The target is an antibiotic biosynthesis monooxygenase from Actinomycetes, and the sequence used here may be one domain of the protein. The site of interest covers one face of a helix, the loop that follows it, and nearby parts of several strands and another helix.

Target sequence: MIVRLWRAAVLTGQELEYDAFARDVSQPMFEQQEGFRGVMFSRSGERCLVITLWADQASLETLAASPRYHETVKRISALIQPETTTEVYEVQGGNLTGTSRTG

Starting design, a 77-residue minibinder: SSEIDKAIKKFQAELDKIIEKHKDAESPDGAFDELKAARAKLFAAVRKADPGLSEEAIEKLFVNAIDAFFEVFPFEY

Predicted structure:
């Protein structure tokens, strides 16, 4: 299993619009992807951290080739600063408990 | 409609200028700032031309018109 961390800054004053976009556009886009295992959208003020879980590296390659992903990327760029970071790690263990979906 | 087609052509011409202006810049920030302004003009013009058009339909017009920009200024999510 693969964890992917995406970090960005929301444009000042766009935080609620970003939250709505994440809930209504980004989440359905991720959920339809082959090998999707989970997503968490989080912020500290304007700093965003999006954590996604995937079955394998091939799932991430399929995401990157997806027309729905590219469409979502073009749309979210209106809400965030262009400087983003992406980190990918292989999951070595652990679990998530007690969380029900909030969408 | 021909008014929507005119708005898209103006937007694409503006994009070409933004790309040329910023393609050799050390940071893409200026290009993305100008893109945000150009996008706002496109949306305003399309809404005026067809007030009944859904937000999703306007977003698709934008998405379909912007490939060249993202080829020069890639963006990950």
């Amino acid at each position: 299993m693969i964890v992917r961390l995406w970090r960005a800054a929301v444009l000042t004053g766009q935080e609620l619009e970003y939250d709505a976009f994440a809930r209504d556009v980004s989440q359905p886009m991720f959920e339809q992807q082959e090998g999707f295992r989970g997503v968490m959208f989080s912020r500290s003020g304007e700093r965003c951290l999006v954590i996604t879980l995937w079955a394998d590296q091939a799932s991430l390659e399929t995401l990157a080739a997806s027309p729905r992903y590219h469409e979502t990327v073009k749309r979210i760029s209106a809400l965030i600063q262009p400087e983003t970071t992406t980190e990918v790690y292989e999951v070595q263990g652990g679990n998530l408990t007690g969380t029900s979906r909030t969408g | 409609s021909s008014e929507i087609d005119k708005a898209i052509k103006k937007f694409q011409a503006e994009l070409d200028k933004i790309i040329e202006k910023h393609k050799d810049a050390e940071s893409p920030d200026g290009a993305f700032d100008e893109l945000k302004a150009a996008r706002a003009k496109l949306f305003a013009a399309v809404r005026k031309a067809d007030p009944g058009l859904s937000e999703e339909a306007i977003e698709k017009l934008f998405v379909n018109a912007i490939d060249a920009f993202f080829e020069v200024f890639p963006f990950e999510y």

The binder's second helix lies against target L11, A78 and P82, while its third helix faces the charged target residues E71, K74 and R75. Its tail, F75 to Y77, reaches toward the strands around target W6. All structures and outcomes described here are computational predictions, and none has been checked in the laboratory.

Each design makes one mutation in the reference, meaning the best design so far. The starting design is the first reference.

## Design 1: V to N at position 63

Binder V63, on the third helix, rests against target E71, K74 and R75. With asparagine in its place, the design ranks far lower than the reference and is set aside. N63 still meets K74 and hydrogen-bonds to it through its own backbone, but the packing against E71 and R75 is gone. Long charged side chains have nonpolar stems, and valine probably suits those stems better than a polar amide does.

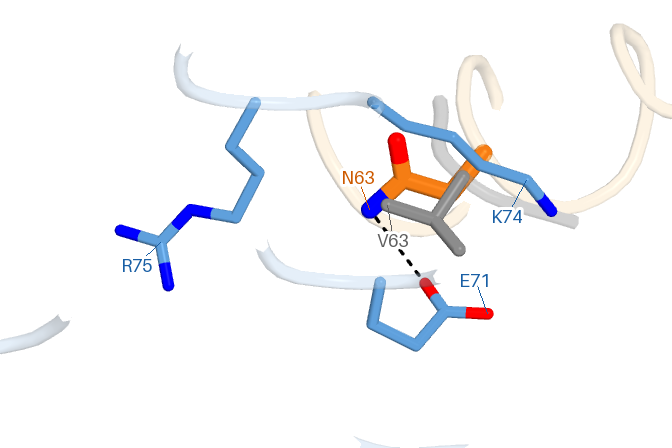
V to N at binder position 63, with the old side chain in gray, the new one in orange, and target E71, K74 and R75 in blue. These views use one predicted model apiece and draw its polar contacts as dashes; a bond that most other predictions lack is treated as absent in the text.

## Design 2: K to V at position 36

On the second helix, binder K36 touches target L11 and A78 and hydrogen-bonds to the backbone of target S77. The valine variant scores far below the reference. V36 only grazes L11 and A78, and its side chain cannot form a hydrogen bond. It is probably too short to span the gap.

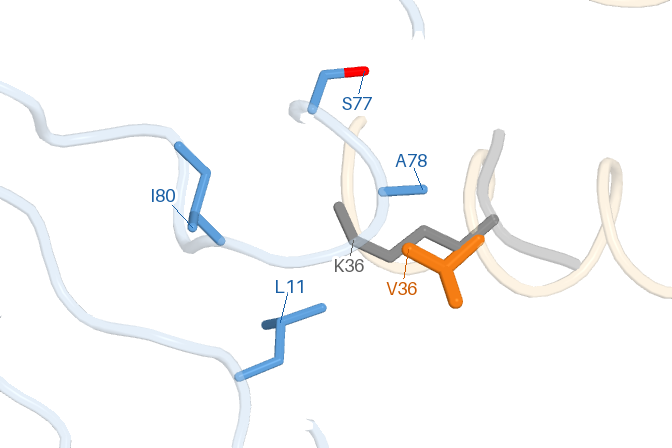
K to V at binder position 36, with target L11, S77, A78 and I80.

## Design 3: K to R at position 36

The same lysine, which reaches target L11, A78 and the S77 backbone, now becomes arginine. This design ranks higher and becomes the reference. R36 keeps the packing and hydrogen-bonds to the backbone of target I80. Elsewhere, binder F32 gains contact with target S77, and binder F75 with target I76. Arginine's long reach and broad, hydrogen-donating tip may fit the end of the target helix better.

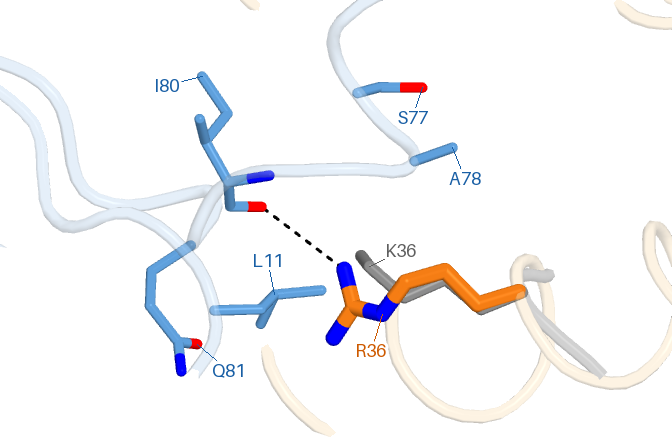
K to R at binder position 36, with target L11, S77, A78, I80 and Q81.

## Design 4: D to E at position 67

Binder D67, on the third helix, forms a salt bridge with target K74. Lengthening it to glutamate leaves the ranking about the same, so D67 stays. E67 makes the same bridge, which suggests that the flexible lysine accommodates either acid. Binder R36 loses its hydrogen bond to the target I80 backbone at no evident cost.

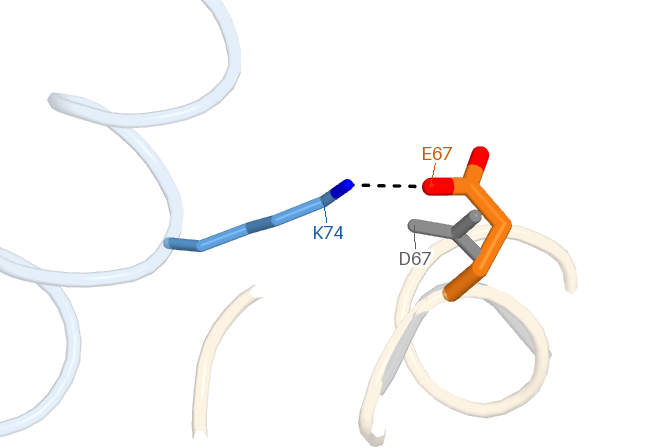
D to E at binder position 67, beside target K74.

## Design 5: R to M at position 39

Binder R39 leans on target A78 from the second helix. Replacing it with methionine drops the design far below the reference. The variant cannot be placed on the target with confidence, so there are no reliable contacts to explain the result. Methionine is fairly long but uncharged, so arginine's polar end may matter.

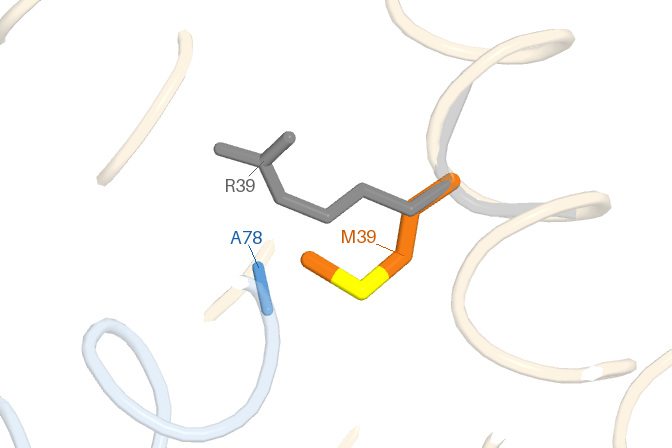
R to M at binder position 39, with the variant overlaid on the earlier design's pose near target A78.

## Design 6: E to D at position 56

On the third helix, binder E56 pairs with the oppositely charged target R75. The shorter aspartate scores about level with the reference and is not kept. D56 still forms the salt bridge, so either length appears adequate in this setting.

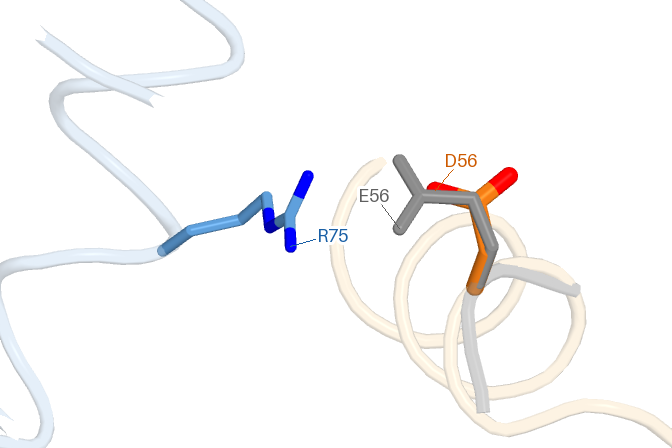
E to D at binder position 56, beside target R75.

## Design 7: D to R at position 29

Binder D29, near the start of the second helix, sits close to another negative charge, target E83. With arginine here, the design scores above the reference and replaces it, carrying both R29 and R36 forward. R29 forms a salt bridge with E83, hydrogen-bonds to target Q81 and lies against both. Turning a repulsion into an attraction is the likely benefit, even though binder F75 loses contact with target P82.

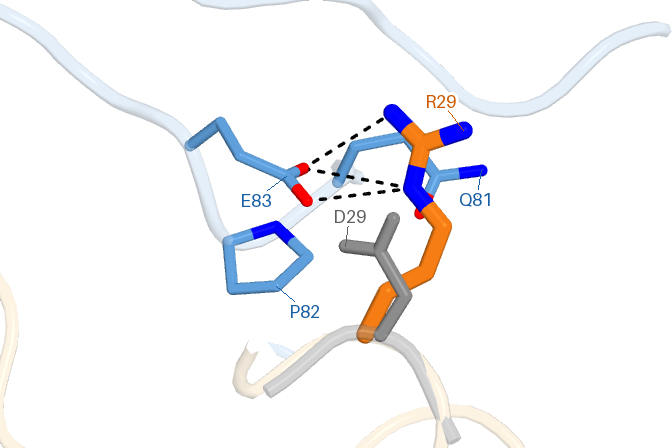
D to R at binder position 29, with target Q81, P82 and E83.

## Design 8: E to D at position 56, alongside R29

Binder E56, still bridged to target R75, is shortened to aspartate in the new reference. The ranking is essentially unchanged, and E56 remains. This time D56 hardly reaches R75, and a salt bridge that the reference makes between binder K60 and target E71 also disappears. Neither pairing seems to contribute much.

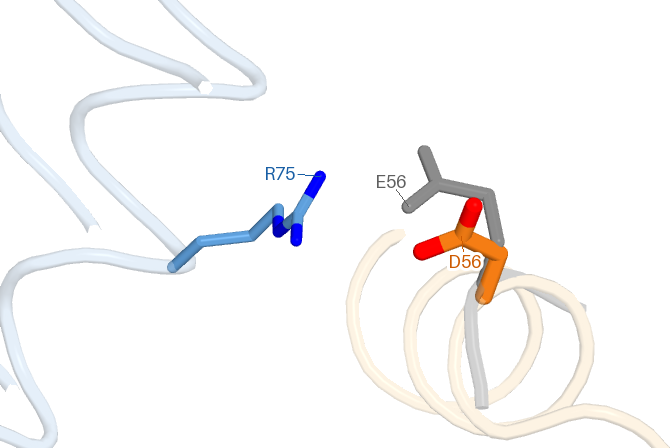
E to D at binder position 56, shown with target R75.

## Design 9: E to Q at position 59

Binder E59, on the third helix, lies along target R75 and forms a salt bridge with it. Glutamine, similar in shape but neutral, ranks on a par with the reference and is not adopted. Q59 keeps the packing without the bridge, and binder E76 loses a backbone hydrogen bond to target T84. The charge appears dispensable, perhaps because water competes well for salt bridges at a protein surface.

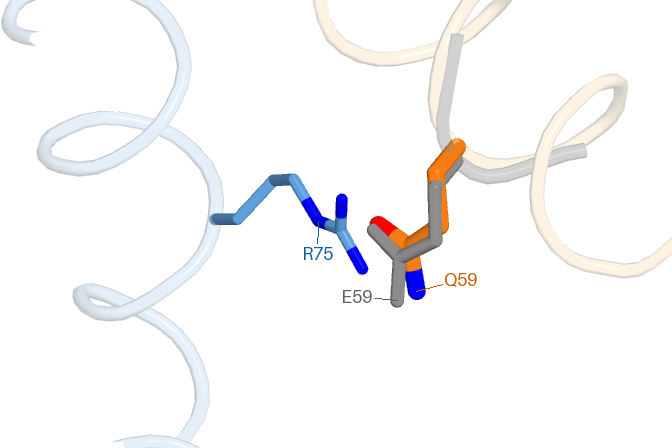
E to Q at binder position 59, beside target R75.

## Design 10: V to D at position 63

Binder V63, nestled among target E71, K74 and R75, becomes aspartate. The design ranks far lower than the reference. Like asparagine, D63 retains only K74 as a partner, through packing and a backbone hydrogen bond, and the bond from binder E76 to target T84 is also lost. No salt bridge forms despite the positive neighbours, which supports the idea that this position mainly meets their nonpolar stems.

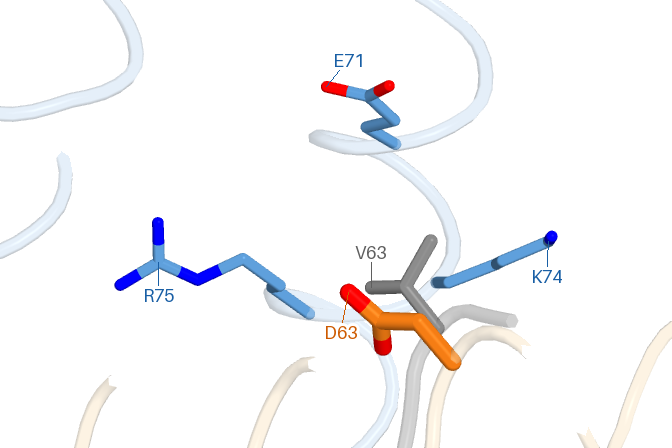
V to D at binder position 63, with target E71, K74 and R75.

## Design 11: D to Q at position 33

Binder D33, on the second helix, only brushes target Q81. A mutation to glutamine makes no real difference to the ranking, and the reference stands. Q33 finds no lasting partner on the target, as might be expected at the edge of an interface. Binder R36 loses the hydrogen bonds it makes in the reference to the backbone of target S77 and I80, without apparent penalty.

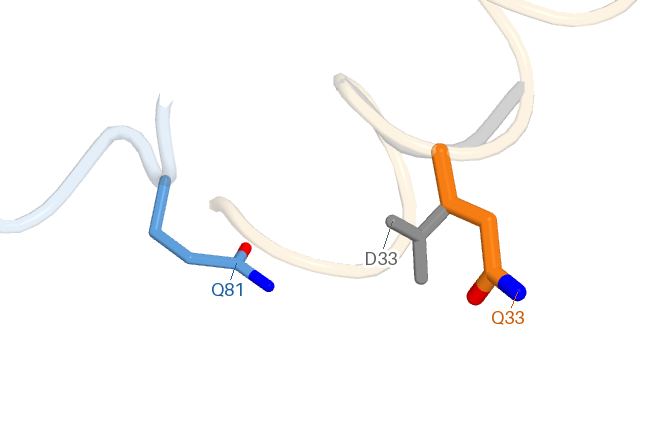
D to Q at binder position 33, near target Q81.

## Design 12: V to N at position 63, alongside R29 and R36

Asparagine again replaces the valine that touches target E71, K74 and R75, now in a binder carrying R29 and R36. It scores below the reference, so V63 stays. N63 once more packs against K74 alone and makes a backbone hydrogen bond to it. The salt bridges from binder E56 and K60 are lost, while binder F75 regains target P82. The drop is smaller than in design 1, but lost nonpolar packing remains the likely cause.

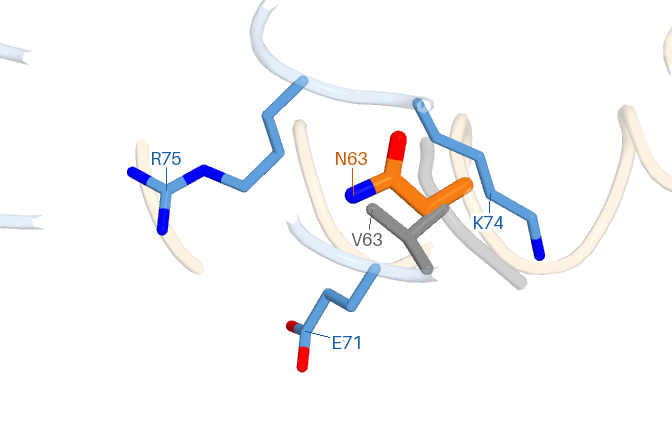
V to N at binder position 63, among target E71, K74 and R75.

## Design 13: K to N at position 60

Binder K60 reaches from the third helix to form a salt bridge with target E71. The asparagine variant roughly ties with the reference and is not carried forward. N60 makes no persistent target contact, and in the binder's tail F75 regains target P82 while E76 loses its bond to target T84. As in design 8, the bridge to E71 looks optional.

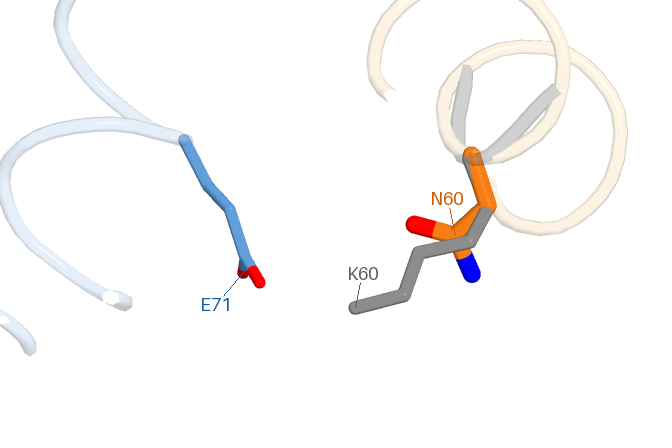
K to N at binder position 60, near target E71.

## Design 14: E to L at position 59

Binder E59, which both touches and pairs with target R75, becomes the nonpolar leucine. The design ranks about the same, leaving the reference in place. L59 makes only glancing contact with R75, binder K60 loses its bridge to target E71, and binder E56 ends up near the like charge of E71. Together with design 9, this suggests that neither charge nor packing at position 59 is critical.

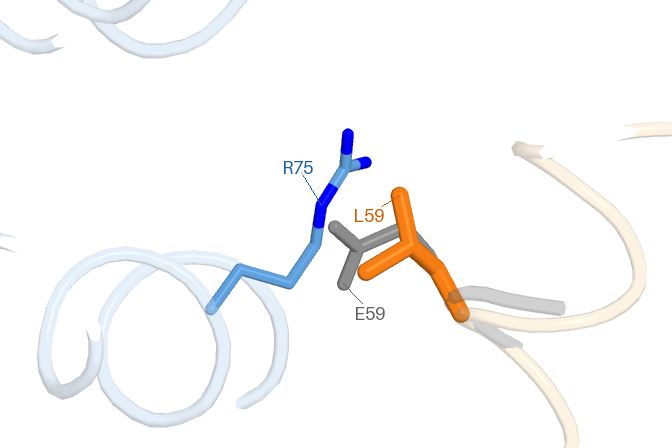
E to L at binder position 59, beside target R75.

## Design 15: D to E at position 33

Binder D33, in faint contact with target Q81, is extended to glutamate. The result is level with the reference, and D33 is retained. E33 does not settle against the target, and binder R36 again loses its hydrogen bonds to the target backbone. Position 33 seems to contribute little directly.

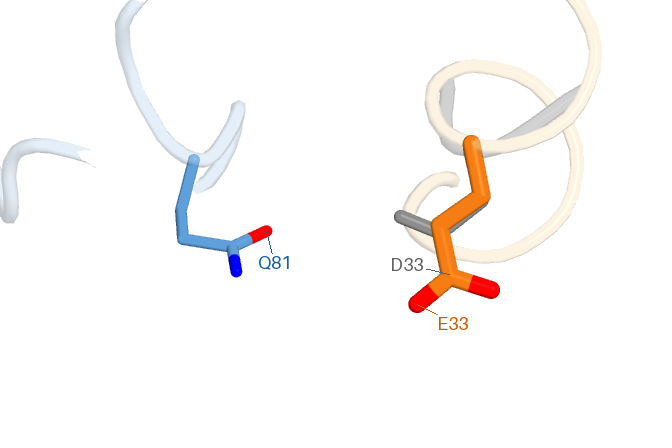
D to E at binder position 33, near target Q81.

## Design 16: R to M at position 36

Binder R36 contacts target L11 and A78 and hydrogen-bonds to the backbone of target S77 and I80. Methionine here scores far below the reference. Of those partners, M36 keeps only A78. Binder F32 loses target S77 and binder E76 its bond to target T84, although binder F70 and F75 gain contact with target V73 and P82, respectively.

Lost hydrogen bonds alone are an incomplete explanation, since designs 11 and 15 tolerate their absence. Across lysine, arginine, valine and methionine, the pattern suggests a need for a long, positive side chain that also reaches L11.

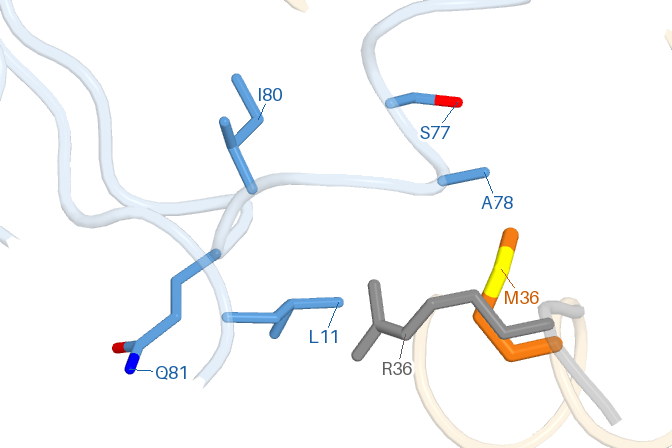
R to M at binder position 36, with target L11, S77, A78, I80 and Q81.

## Design 17: R to V at position 39

Binder R39, which rests on target A78, is shortened to valine. The design ranks far lower, and R39 is kept. V39 has no stable contact with the target. Along the same helix, F32 loses target S77 and R36 loses its bonds to the target backbone, while binder F75 regains target P82. Since methionine also fares badly, arginine may help seat the whole second helix, though its contact with A78 does not reveal how.

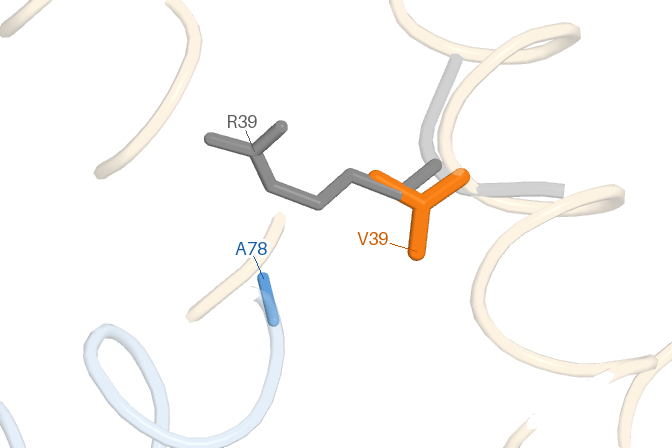
R to V at binder position 39, near target A78.

## Design 18: I to S at position 66

Binder I66, on the third helix, presses against target K74. With the small, polar serine, the design ranks higher and becomes the reference. S66 itself scarcely touches K74, but binder F62 now packs against that lysine and the backbone of binder V63 hydrogen-bonds to it. Removing bulk may let K74 settle closer to the helix, so that the benefit comes through neighbouring residues.

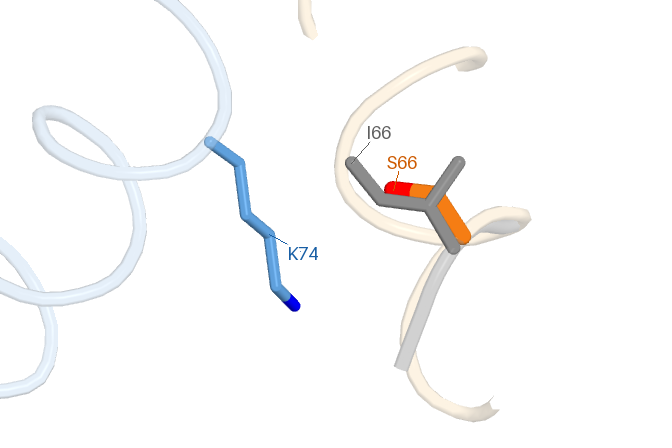
I to S at binder position 66, beside target K74.

## What this target wants from a binder

Design 18 is the best overall. It combines K to R at position 36, D to R at position 29 and I to S at position 66, ranks far higher than the starting design, and has a confidently predicted interface.

Final sequence: SSEIDKAIKKFQAELDKIIEKHKDAESPRGAFDELRAARAKLFAAVRKADPGLSEEAIEKLFVNASDAFFEVFPFEY

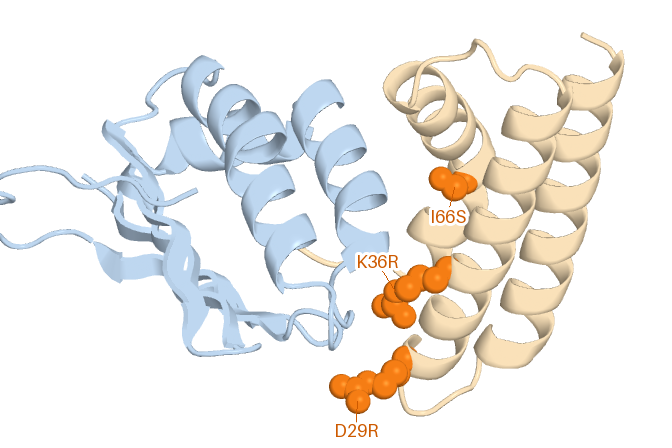
The whole final complex, with the target in pale blue, the binder in pale orange, and the side chains that differ from the start as orange spheres.

On the binder's second helix, the predictions favor arginine at positions 29, 36 and 39. R29 complements target E83, R36 reaches target L11 and the backbone near the end of the target helix, and R39 rests on target A78. They disfavor aspartate at position 29 and, strongly, valine or methionine at positions 36 and 39.

On the third helix, the predictions favor nonpolar valine at position 63, against the stems of target E71, K74 and R75, over asparagine or aspartate. At position 66 they prefer the small serine to isoleucine, probably to leave room for K74. Binder positions 33, 56, 59, 60 and 67 tolerate the mutations tried, although position 67 is only ever tested with an acid.

Binder F32, F70 and the tail also contribute to the modelled interface, with F75 against target V73, I76 and I80, E76 hydrogen-bonded to the strands, and Y77 against target W6 and F30. None of these is mutated, so their importance is inferred from contacts alone. Around them, the predictions favor long, positive side chains facing the target's helix end and loop, and compact ones beside target K74, with position 63 kept nonpolar.